Client: The target is a cupin domain from Alphaproteobacteria: MRAADRSAIGSAESGLSEELLSPGLTGGFEMIRSVFAPGAESEGLRPARESEHGGVVISGTLILTIGARRFELGTGDSFQFAGQPYAWKNPGEIPTEVIWIVAPPVY

The starting nanobody, numbered sequentially along its chain, is: QVQLVESGGGLVQAGGSLRLSCAASGRTFRIRETGWFRQAPGKEREFVAAISWFLGAKYYADSVKGRFTISRDNAKNTVYLQMNSLKPEDTAVYYCAASLRLGTTFRPADIDYWGQGTQVTVSS

Backbone model:
């Protein structure tokens, strides 16, 4: 899939945009480019679902809370978790870009 | 195999507020995006707001930005539309809509399931 053929849900104005990077919808995992506006945060903890999550911070800073543990992730840092509720926040003054992977792609 | 049921519609005076609910049942774990469309008499169905089930990305039609807020309750498989500062031009049947695909820009052709609709009437 060419970058120009993709579209996203959300916007910088709403605090978060999400763009599916996976070329098809039938794979065992999905790759999603998430861009978090400065100061944006999740609306509480997100449910654990059956999926494994992983990703890497491409630019900016992301606070990721997984279960009871809190992580401050900078550019180049990665994460991976499954079966735990999680929350996110961009504590910084610039957008944070993350490549986020979910397998299986059940949110 | 997914059913969407809207509630919360009704009659309200201009400047007032309403909260719509869309409860999903059935095989809901595949839903990627849920949102709202509306259709006034004699007009085409138009997009209002949508939210992703992944990280909660939201977006709104320009005509409702700042007045309407979309949110969700994962435990109840329910999406809400809080409508504030209502105007007579907001009068329409509001339809819940769900897509099995993320990043669709939430156009009618992208919708896999539609609700039955709930009437919102805003009197001047």
């Amino acid at each position: 899939m060419r970058a120009a053929d993709r579209s996203a849900i959300g916007s910088a104005e709403s605090g978060l945009s999400e763009e599916l990077l996976s070329p098809g919808l039938t794979g065992g995992f999905e790759m999603i480019r998430s861009v978090f506006a400065p100061g944006a945060e999740s609306e509480g903890l997100r449910p654990a679902r059956e999926s494994e999550h992983g990703g890497v911070v491409i630019s900016g800073t992301l606070i990721l809370t997984i279960g009871a543990r809190r992580f401050e992730l900078g550019t180049g840092d990665s994460f991976q978790f499954a079966g735990q509720p999680y929350a996110w926040k961009n504590p910084g003054e610039i957008p944070t870009e993350v490549i986020w992977i979910v397998a299986p792609p059940v949110y | 195999q997914v059913q969407l049921v809207e509630s919360g519609g009704g009659l309200v005076q201009a400047g007032g507020s309403l909260r719509l609910s869309c409860a999903a049942s059935g095989r809901t774990f595949r839903i990627r995006e849920t949102g709202w469309f509306r259709q006034a008499p004699g007009k085409e169905r138009e997009f209002v707001a949508a939210i992703s089930w992944f990280l909660g990305a939201k977006y709104y039609a320009d005509s409702v930005k700042g007045r309407f807020t979309i949110s969700r309750d994962n435990a109840k498989n329910t999406v809400y539309l809080q409508m504030n500062s209502l105007k007579p031009e907001d009068t329409a049947v509001y339809y819940c809509a769900a897509s099995l695909r993320l990043g669709t820009t939430f156009r009618p052709a992208d919708i896999d399931y539609w609700g039955q609709g709930t009437q919102v009437t805003v009197s001047s």

Consultant: All structures and effects on binding here are computed predictions, not measurements.

Client: Binder Arg101, in CDR3, rests against target Leu25. What does Arg101Asn do?

Consultant: The calculation is indifferent, so the starting design remains the reference. Asparagine also reaches Leu25, suggesting that this contact needs no positive charge.

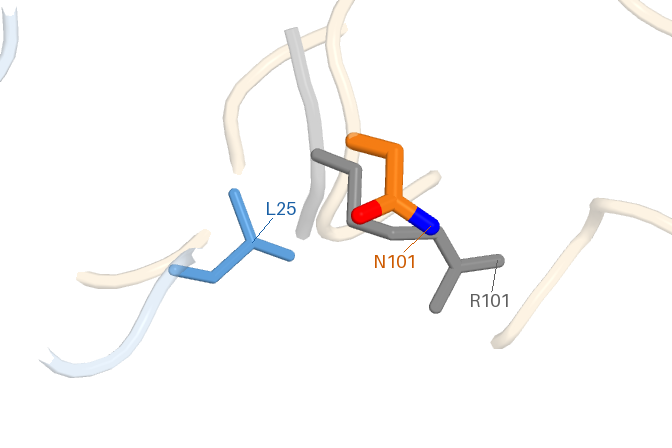
Arg101Asn beside target Leu25, with the old side chain gray, the new one orange and the target blue. Throughout, dashed lines are the polar contacts of just the one model drawn; only those that persist from model to model count as bonds in the text.

Client: And Gly56Ala + Tyr59Ser + Gly103Trp? The glycine backbones hydrogen-bond to target Glu18 and Ser7, respectively, while Tyr59 grazes target Ile9 and Gly10.

Consultant: That design is strongly disfavored, and no reliable pose emerges. Side chains replacing the glycines may crowd those close backbone contacts, but no single mutation can be blamed.

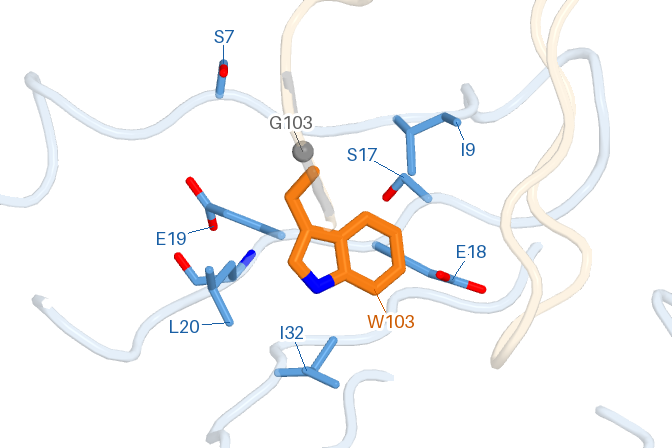
Gly103Trp overlaid on the reference pose, near target Ser7, Ile9 and Leu20.

Client: What about Leu55Lys + Tyr59Arg + Leu102Phe? In CDR2, Leu55 sits against target Phe36, Tyr86 and Trp100, its backbone bonded to Glu18. Tyr59 is peripheral, and Leu102 in CDR3 meets target Ile32 and Tyr107.

Consultant: The calculation disfavors it and cannot place the binder confidently. Putting lysine's charge among aromatic rings is one plausible cost.

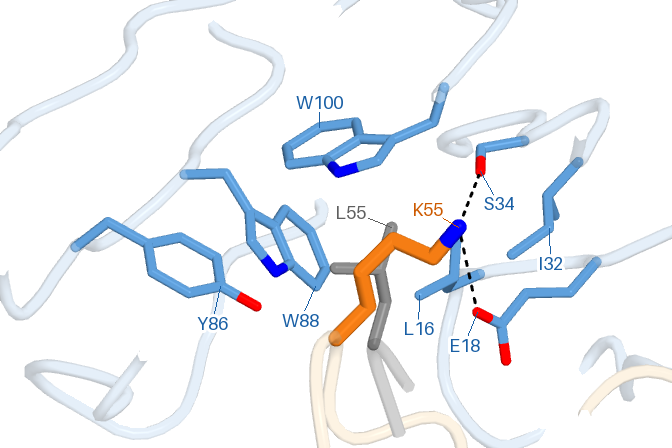
Leu55Lys among target Tyr86, Trp88 and Trp100.

Client: How does Gly103Ala fare alone, given that glycine's backbone bond to target Ser7?

Consultant: It is neither favored nor disfavored, and glycine stays. Alanine loses the bond and only brushes target Ser7 and Leu20, so that bond seems dispensable.

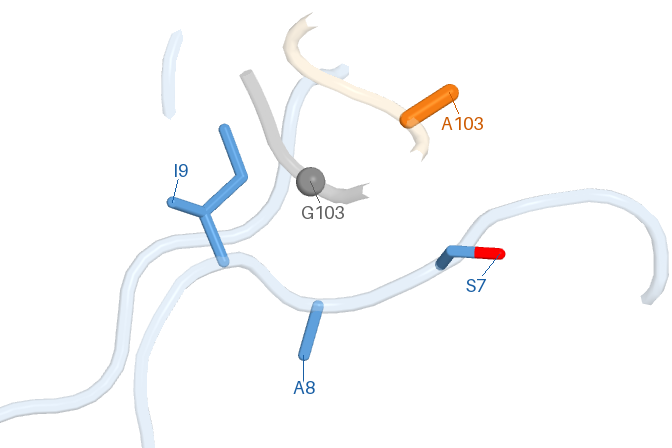
Gly103Ala near target Ser7, Ala8 and Ile9.

Client: Take Ile51Phe + Gly56Glu + Tyr59Asn, all in CDR2. Ile51 and Tyr59 skim target Ile9, and the Gly56 backbone bonds to target Glu18.

Consultant: This is disfavored, with no dependable pose. The new glutamate could repel Glu18, although the other mutations may contribute.

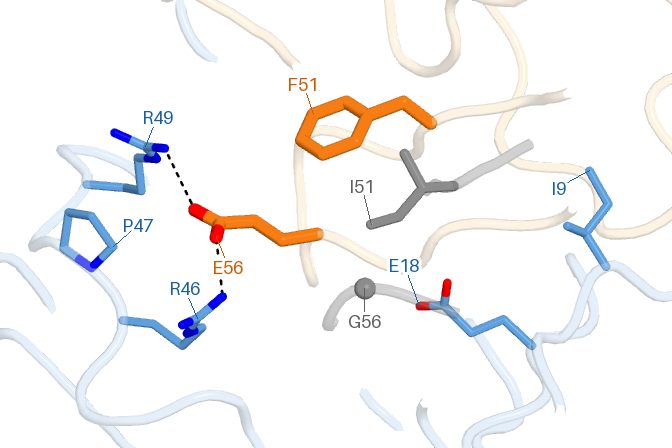
Gly56Glu and Ile51Phe with target Ile9, Glu18 and Arg46.

Client: And Arg32Val + Ser52Tyr + Ala57Tyr? Arg32, in CDR1, forms a salt bridge with target Glu30, bonds to the Pro105 backbone and touches Tyr107. Ser52 and Ala57 both contact target Ile9 and hydrogen-bond to Glu18.

Consultant: The calculation strongly disfavors it, leaving the placement uncertain. Tyrosines may be too bulky where small CDR2 residues lie close to the target.

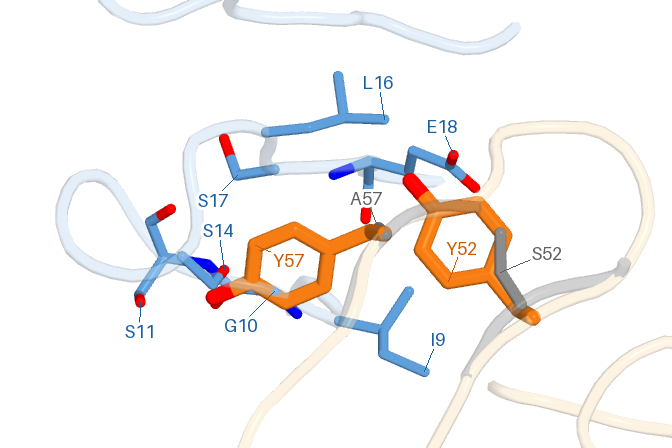
Ala57Tyr and Ser52Tyr overlaid on the reference pose, near target Ile9, Leu16 and Glu18.

Client: What if Arg32Tyr alone replaces that arginine and its bridge to target Glu30?

Consultant: It is favored and becomes the reference. Tyr32 hydrogen-bonds to target Glu18 and lies against Glu18, Leu20 and Tyr107; a ring with a polar tip probably suits this mixed surface. Elsewhere, binder Arg30 gains contacts with target Pro105 and the Leu25 backbone, and binder Arg101 bonds to the target's Ser22 backbone. Binder Ser52 and Leu102 lose some packing.

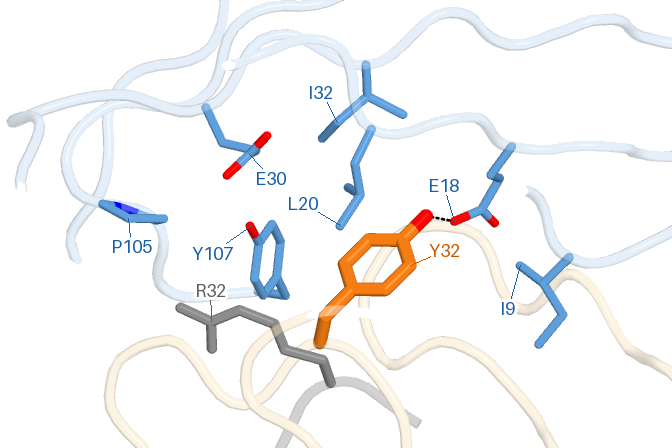
Arg32Tyr among target Glu18, Leu20, Glu30 and Tyr107.

Client: From there, what about Glu33Val + Trp53Met + Leu102Ile? Glu33 now just grazes target Ile9, the Trp53 backbone bonds to target Arg46, and Leu102 rests on target Ala8 and Ile9.

Consultant: The calculation favors this design, so all three carry forward. Val33 settles against target Ile9, Met53 against Tyr107 and Ile102 against Leu20. The binder's framework Arg72 gains a bond to the target's Tyr107 backbone, while binder Tyr32 loses its packing on Glu18. A better nonpolar fit is a likely reason, though the credit cannot be divided.

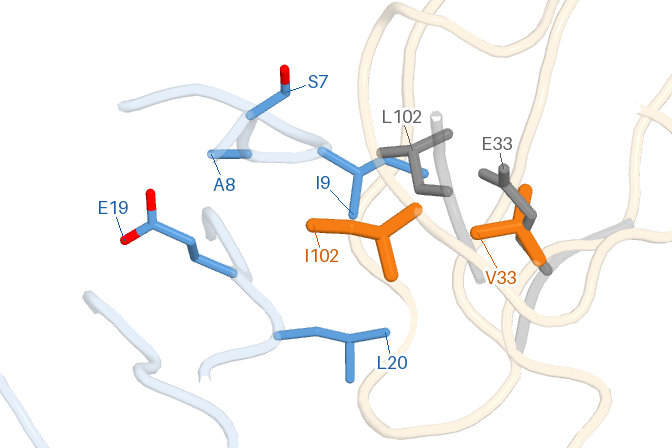
Leu102Ile and Glu33Val near target Ala8, Ile9 and Leu20.

Client: Consider Phe29Met + Ile31Lys + Ile51Gly. Binder Phe29 lies on target Pro105 and Val106; the isoleucines lightly touch target Tyr107 and Ile9, respectively.

Consultant: It is heavily disfavored and yields no trustworthy pose. Position 51 usually faces a nanobody's core, so glycine might undermine the support for CDR2.

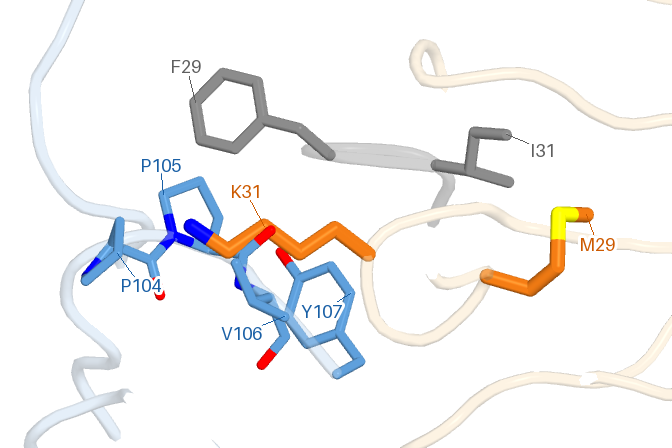
Phe29Met and Ile31Lys overlaid on the reference pose, beside target Pro105, Val106 and Tyr107.

Client: And Ile31Met + Tyr59Leu + Pro108Ala? Ile31 brushes target Tyr107, Tyr59 brushes target Ile9 and Gly10, and Pro108 in CDR3 has no lasting contact.

Consultant: This combination is favored and becomes the reference. Met31 and Leu59 remain marginal, and Ala108 makes no steady contact. Binder Arg30 gains a hydrogen bond to the backbone of target Phe29, but the mutated residues' own contacts do not explain the result.

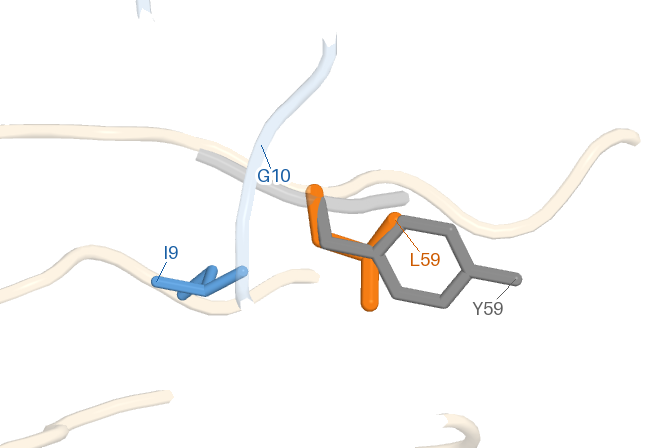
Tyr59Leu beside target Ile9 and Gly10.

Client: How about Val33Tyr + Gly56Ser + Arg101Trp? Val33 touches target Ile9, and Gly56 bonds to target Glu18. Arg101 now lies along target Leu20 and Leu25, bonding to the Ser22 and Gly24 backbones.

Consultant: The calculation disfavors it by a wide margin and finds no convincing pose. Each residue grows, so crowding is plausible, and tryptophan is unlikely to reproduce arginine's bonds.

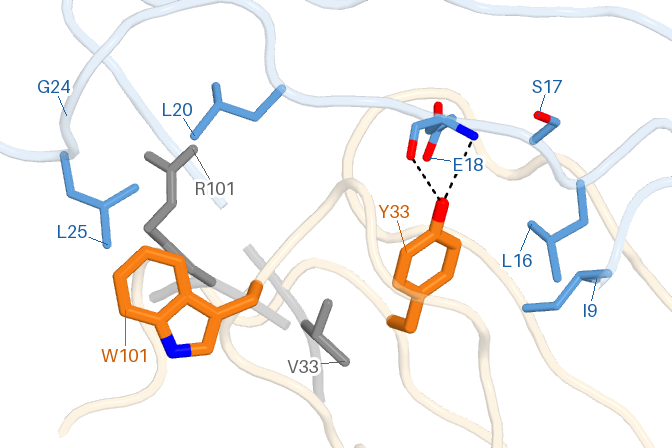
Arg101Trp and Val33Tyr with target Ile9, Leu20 and Leu25.

Client: What of Arg30Asn + Phe54Leu + Arg101Thr? Arg30 bonds to the target backbone at Leu25, Gly27, Phe29 and Pro105, and pairs with target Glu30. Phe54 nestles among target Ile32, Trp100, Val102 and Tyr107, while Arg101 holds the target's Ser22 loop.

Consultant: It is strongly disfavored, without a reliable pose. Smaller side chains probably sacrifice both hydrogen bonds and hydrophobic filling, in unknown proportions.

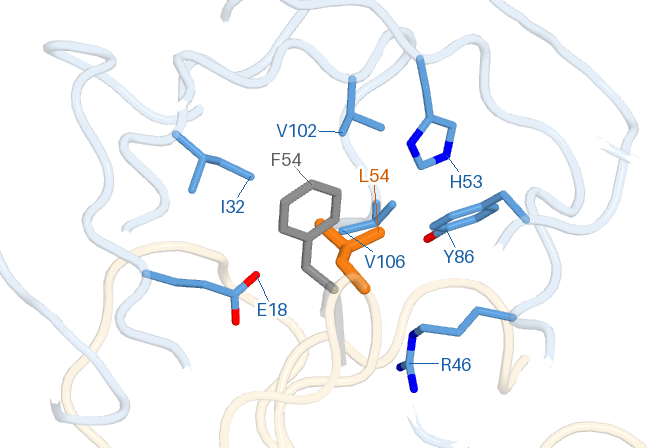
Phe54Leu near target Ile32, Tyr86 and Val102.

Client: And Phe29Leu + Tyr32Phe + Arg101Pro? Binder Phe29 touches target Pro105. Tyr32 meets target Ile9, Leu20 and Tyr107 and bonds to Glu18, and Arg101 holds that same loop.

Consultant: The design is sharply disfavored, and its placement is unresolved. Phenylalanine lacks tyrosine's bonding hydroxyl, and proline could distort CDR3; either might matter.

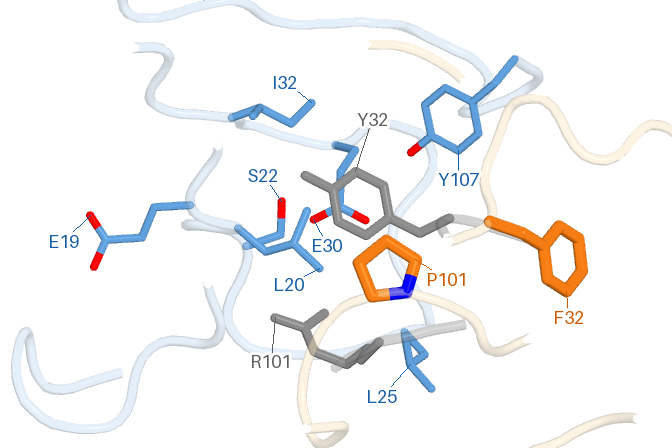
Arg101Pro and Tyr32Phe overlaid on the reference pose, near target Leu20, Ser22 and Tyr107.

Client: What does Arg30Trp do alone, where arginine engages target Glu30 and the backbone around Gly27?

Consultant: The calculation disfavors it. Tryptophan lies against target Pro104, Pro105 and Val106 but makes none of arginine's polar bonds, and binder Phe29, Met53 and Arg72 lose contacts too. Packing apparently cannot replace a long, charged hydrogen-bond donor here.

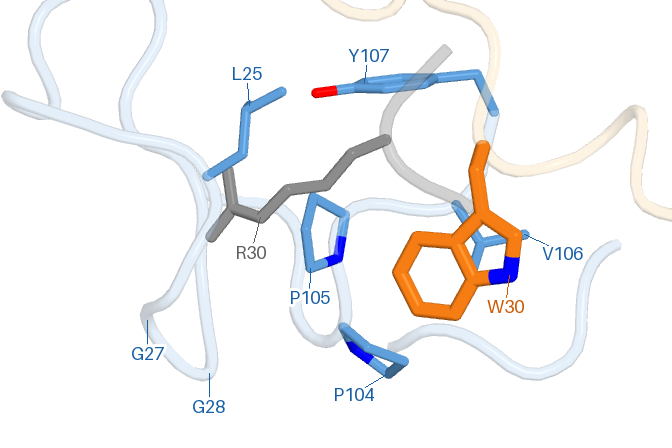
Arg30Trp with target Gly27, Pro104, Pro105 and Val106.

Client: Tyr32Arg + Met53Trp + Leu59Tyr restores starting residues. Tyr32 bonds to target Glu18, Met53 touches target Tyr107, and Leu59 skims target Ile9. What happens?

Consultant: It is strongly disfavored. Arg32 regains its bridge to target Glu30, and Trp53 its backbone bond to target Arg46, but binder Arg30 loses packing on target Leu25 and its bond to target Phe29. The arginines may compete around Glu30, though this design does not isolate that effect.

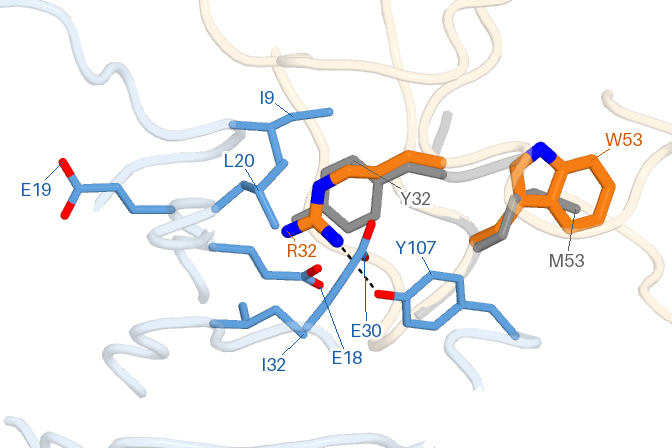
Tyr32Arg and Met53Trp near target Glu18, Glu30 and Tyr107.

Client: And Arg30Tyr + Tyr32Phe + Leu100Phe? Arg30 has its network around target Glu30, Tyr32 its bond to target Glu18, and Leu100 in CDR3 leans on target Leu25.

Consultant: The calculation heavily disfavors this set. The rings all find target contacts: Tyr30 with Leu25 and Pro105, Phe32 with Glu18, and Phe100 with Leu25. However, the polar bonds from binder positions 30 and 32 vanish, which likely outweighs that packing.

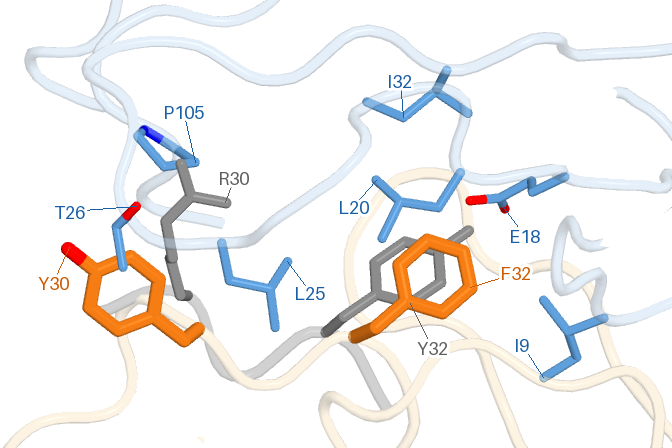
Arg30Tyr and Tyr32Phe with target Glu18, Leu25 and Pro105.

Client: How does Leu55Met + Ala57Asn + Leu59Ala fare? Leu55 occupies the target's aromatic pocket, Ala57 fits against target Ile9, Leu16 and Glu18, and Leu59 hardly reaches Ile9.

Consultant: It is disfavored by a large margin, with no credible pose. Methionine may fit the pocket less well, or asparagine may disturb the close approach to Glu18.

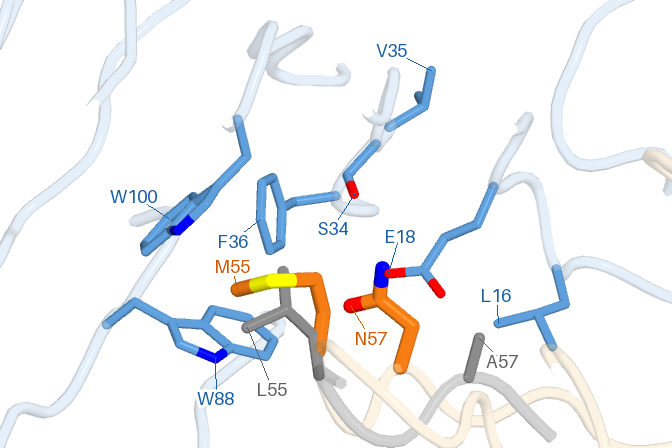
Leu55Met and Ala57Asn near target Leu16, Glu18, Phe36 and Trp100.

Client: What about Arg30Ser + Met31Ile + Tyr32Arg? Arg30 bridges to target Glu30, Met31 grazes target Tyr107, and Tyr32 bonds to target Glu18.

Consultant: That is disfavored. Ser30 and Ile31 make no persistent contacts, while Arg32 takes up target Glu30, Pro105 and Tyr107. A salt bridge from position 32 seems not to compensate for the lost bonds to Glu18 and the target's Gly27 loop.

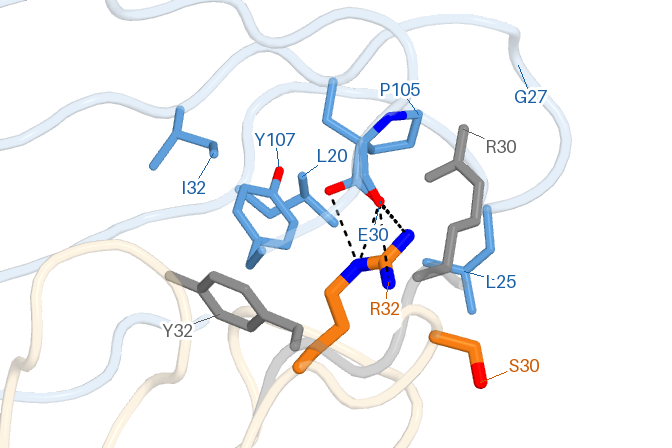
Tyr32Arg and Arg30Ser with target Gly27, Glu30 and Pro105.

Client: And Leu55His alone, where leucine touches target Phe36, Tyr86 and Trp100?

Consultant: The calculation strongly disfavors it and gives no dependable pose. Here the effect belongs to one mutation, suggesting that the pocket needs leucine's nonpolar character or shape.

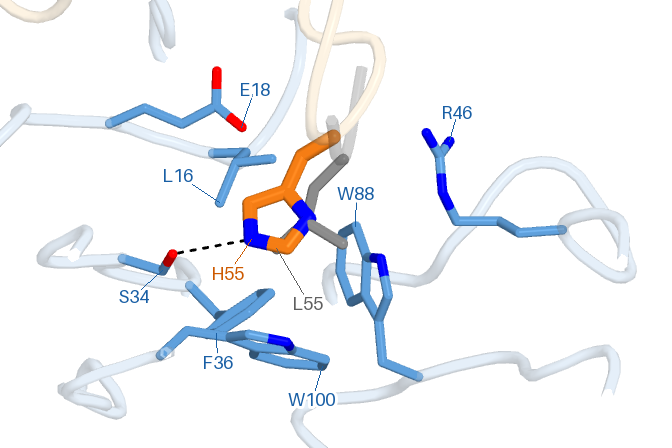
Leu55His among target Glu18, Phe36 and Trp100.

Client: Which design is best overall?

Consultant: The one carrying Ile31Met + Tyr59Leu + Pro108Ala on top of Arg32Tyr + Glu33Val + Trp53Met + Leu102Ile. It is strongly favored over the start, although its predicted interface is only moderately confident. Its sequence is: QVQLVESGGGLVQAGGSLRLSCAASGRTFRMYVTGWFRQAPGKEREFVAAISMFLGAKLYADSVKGRFTISRDNAKNTVYLQMNSLKPEDTAVYYCAASLRIGTTFRAADIDYWGQGTQVTVSS

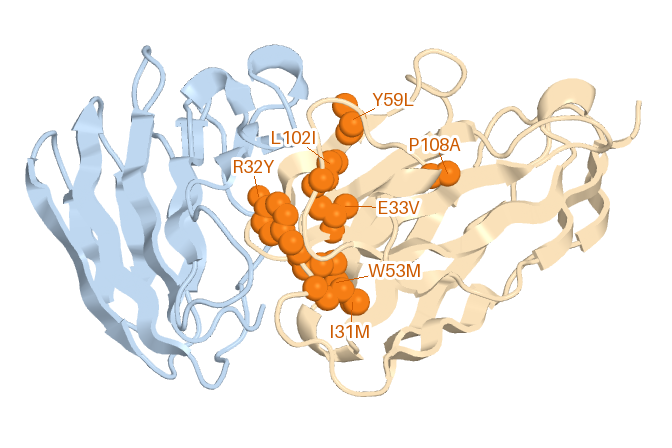
The final complex, with the target pale blue, the binder pale orange and side chains that differ from the start as orange spheres.

Client: So what does this target want from a binder?

Consultant: In CDR1, the predictions favor Arg30 for target Glu30 and the nearby backbone, and Tyr32 for target Glu18 and its nonpolar surroundings. In CDR2, they favor Leu55 against target Phe36, Tyr86 and Trp100. Single mutations support each of these choices.

Evidence from combined mutations is less direct. It points to an aromatic Phe54, nonpolar residues at binder positions 33, 53 and 102, and small residues at 52, 56 and 57 that let CDR2 hydrogen-bond to target Glu18. Binder Arg101, replaceable by asparagine at the start, may matter more once it bonds to the target's Ser22 loop.

The predictions argue against polar or charged residues at binder position 55, added bulk where CDR2 hugs the target, and trading the polar bonds at 30 and 32 for packing alone.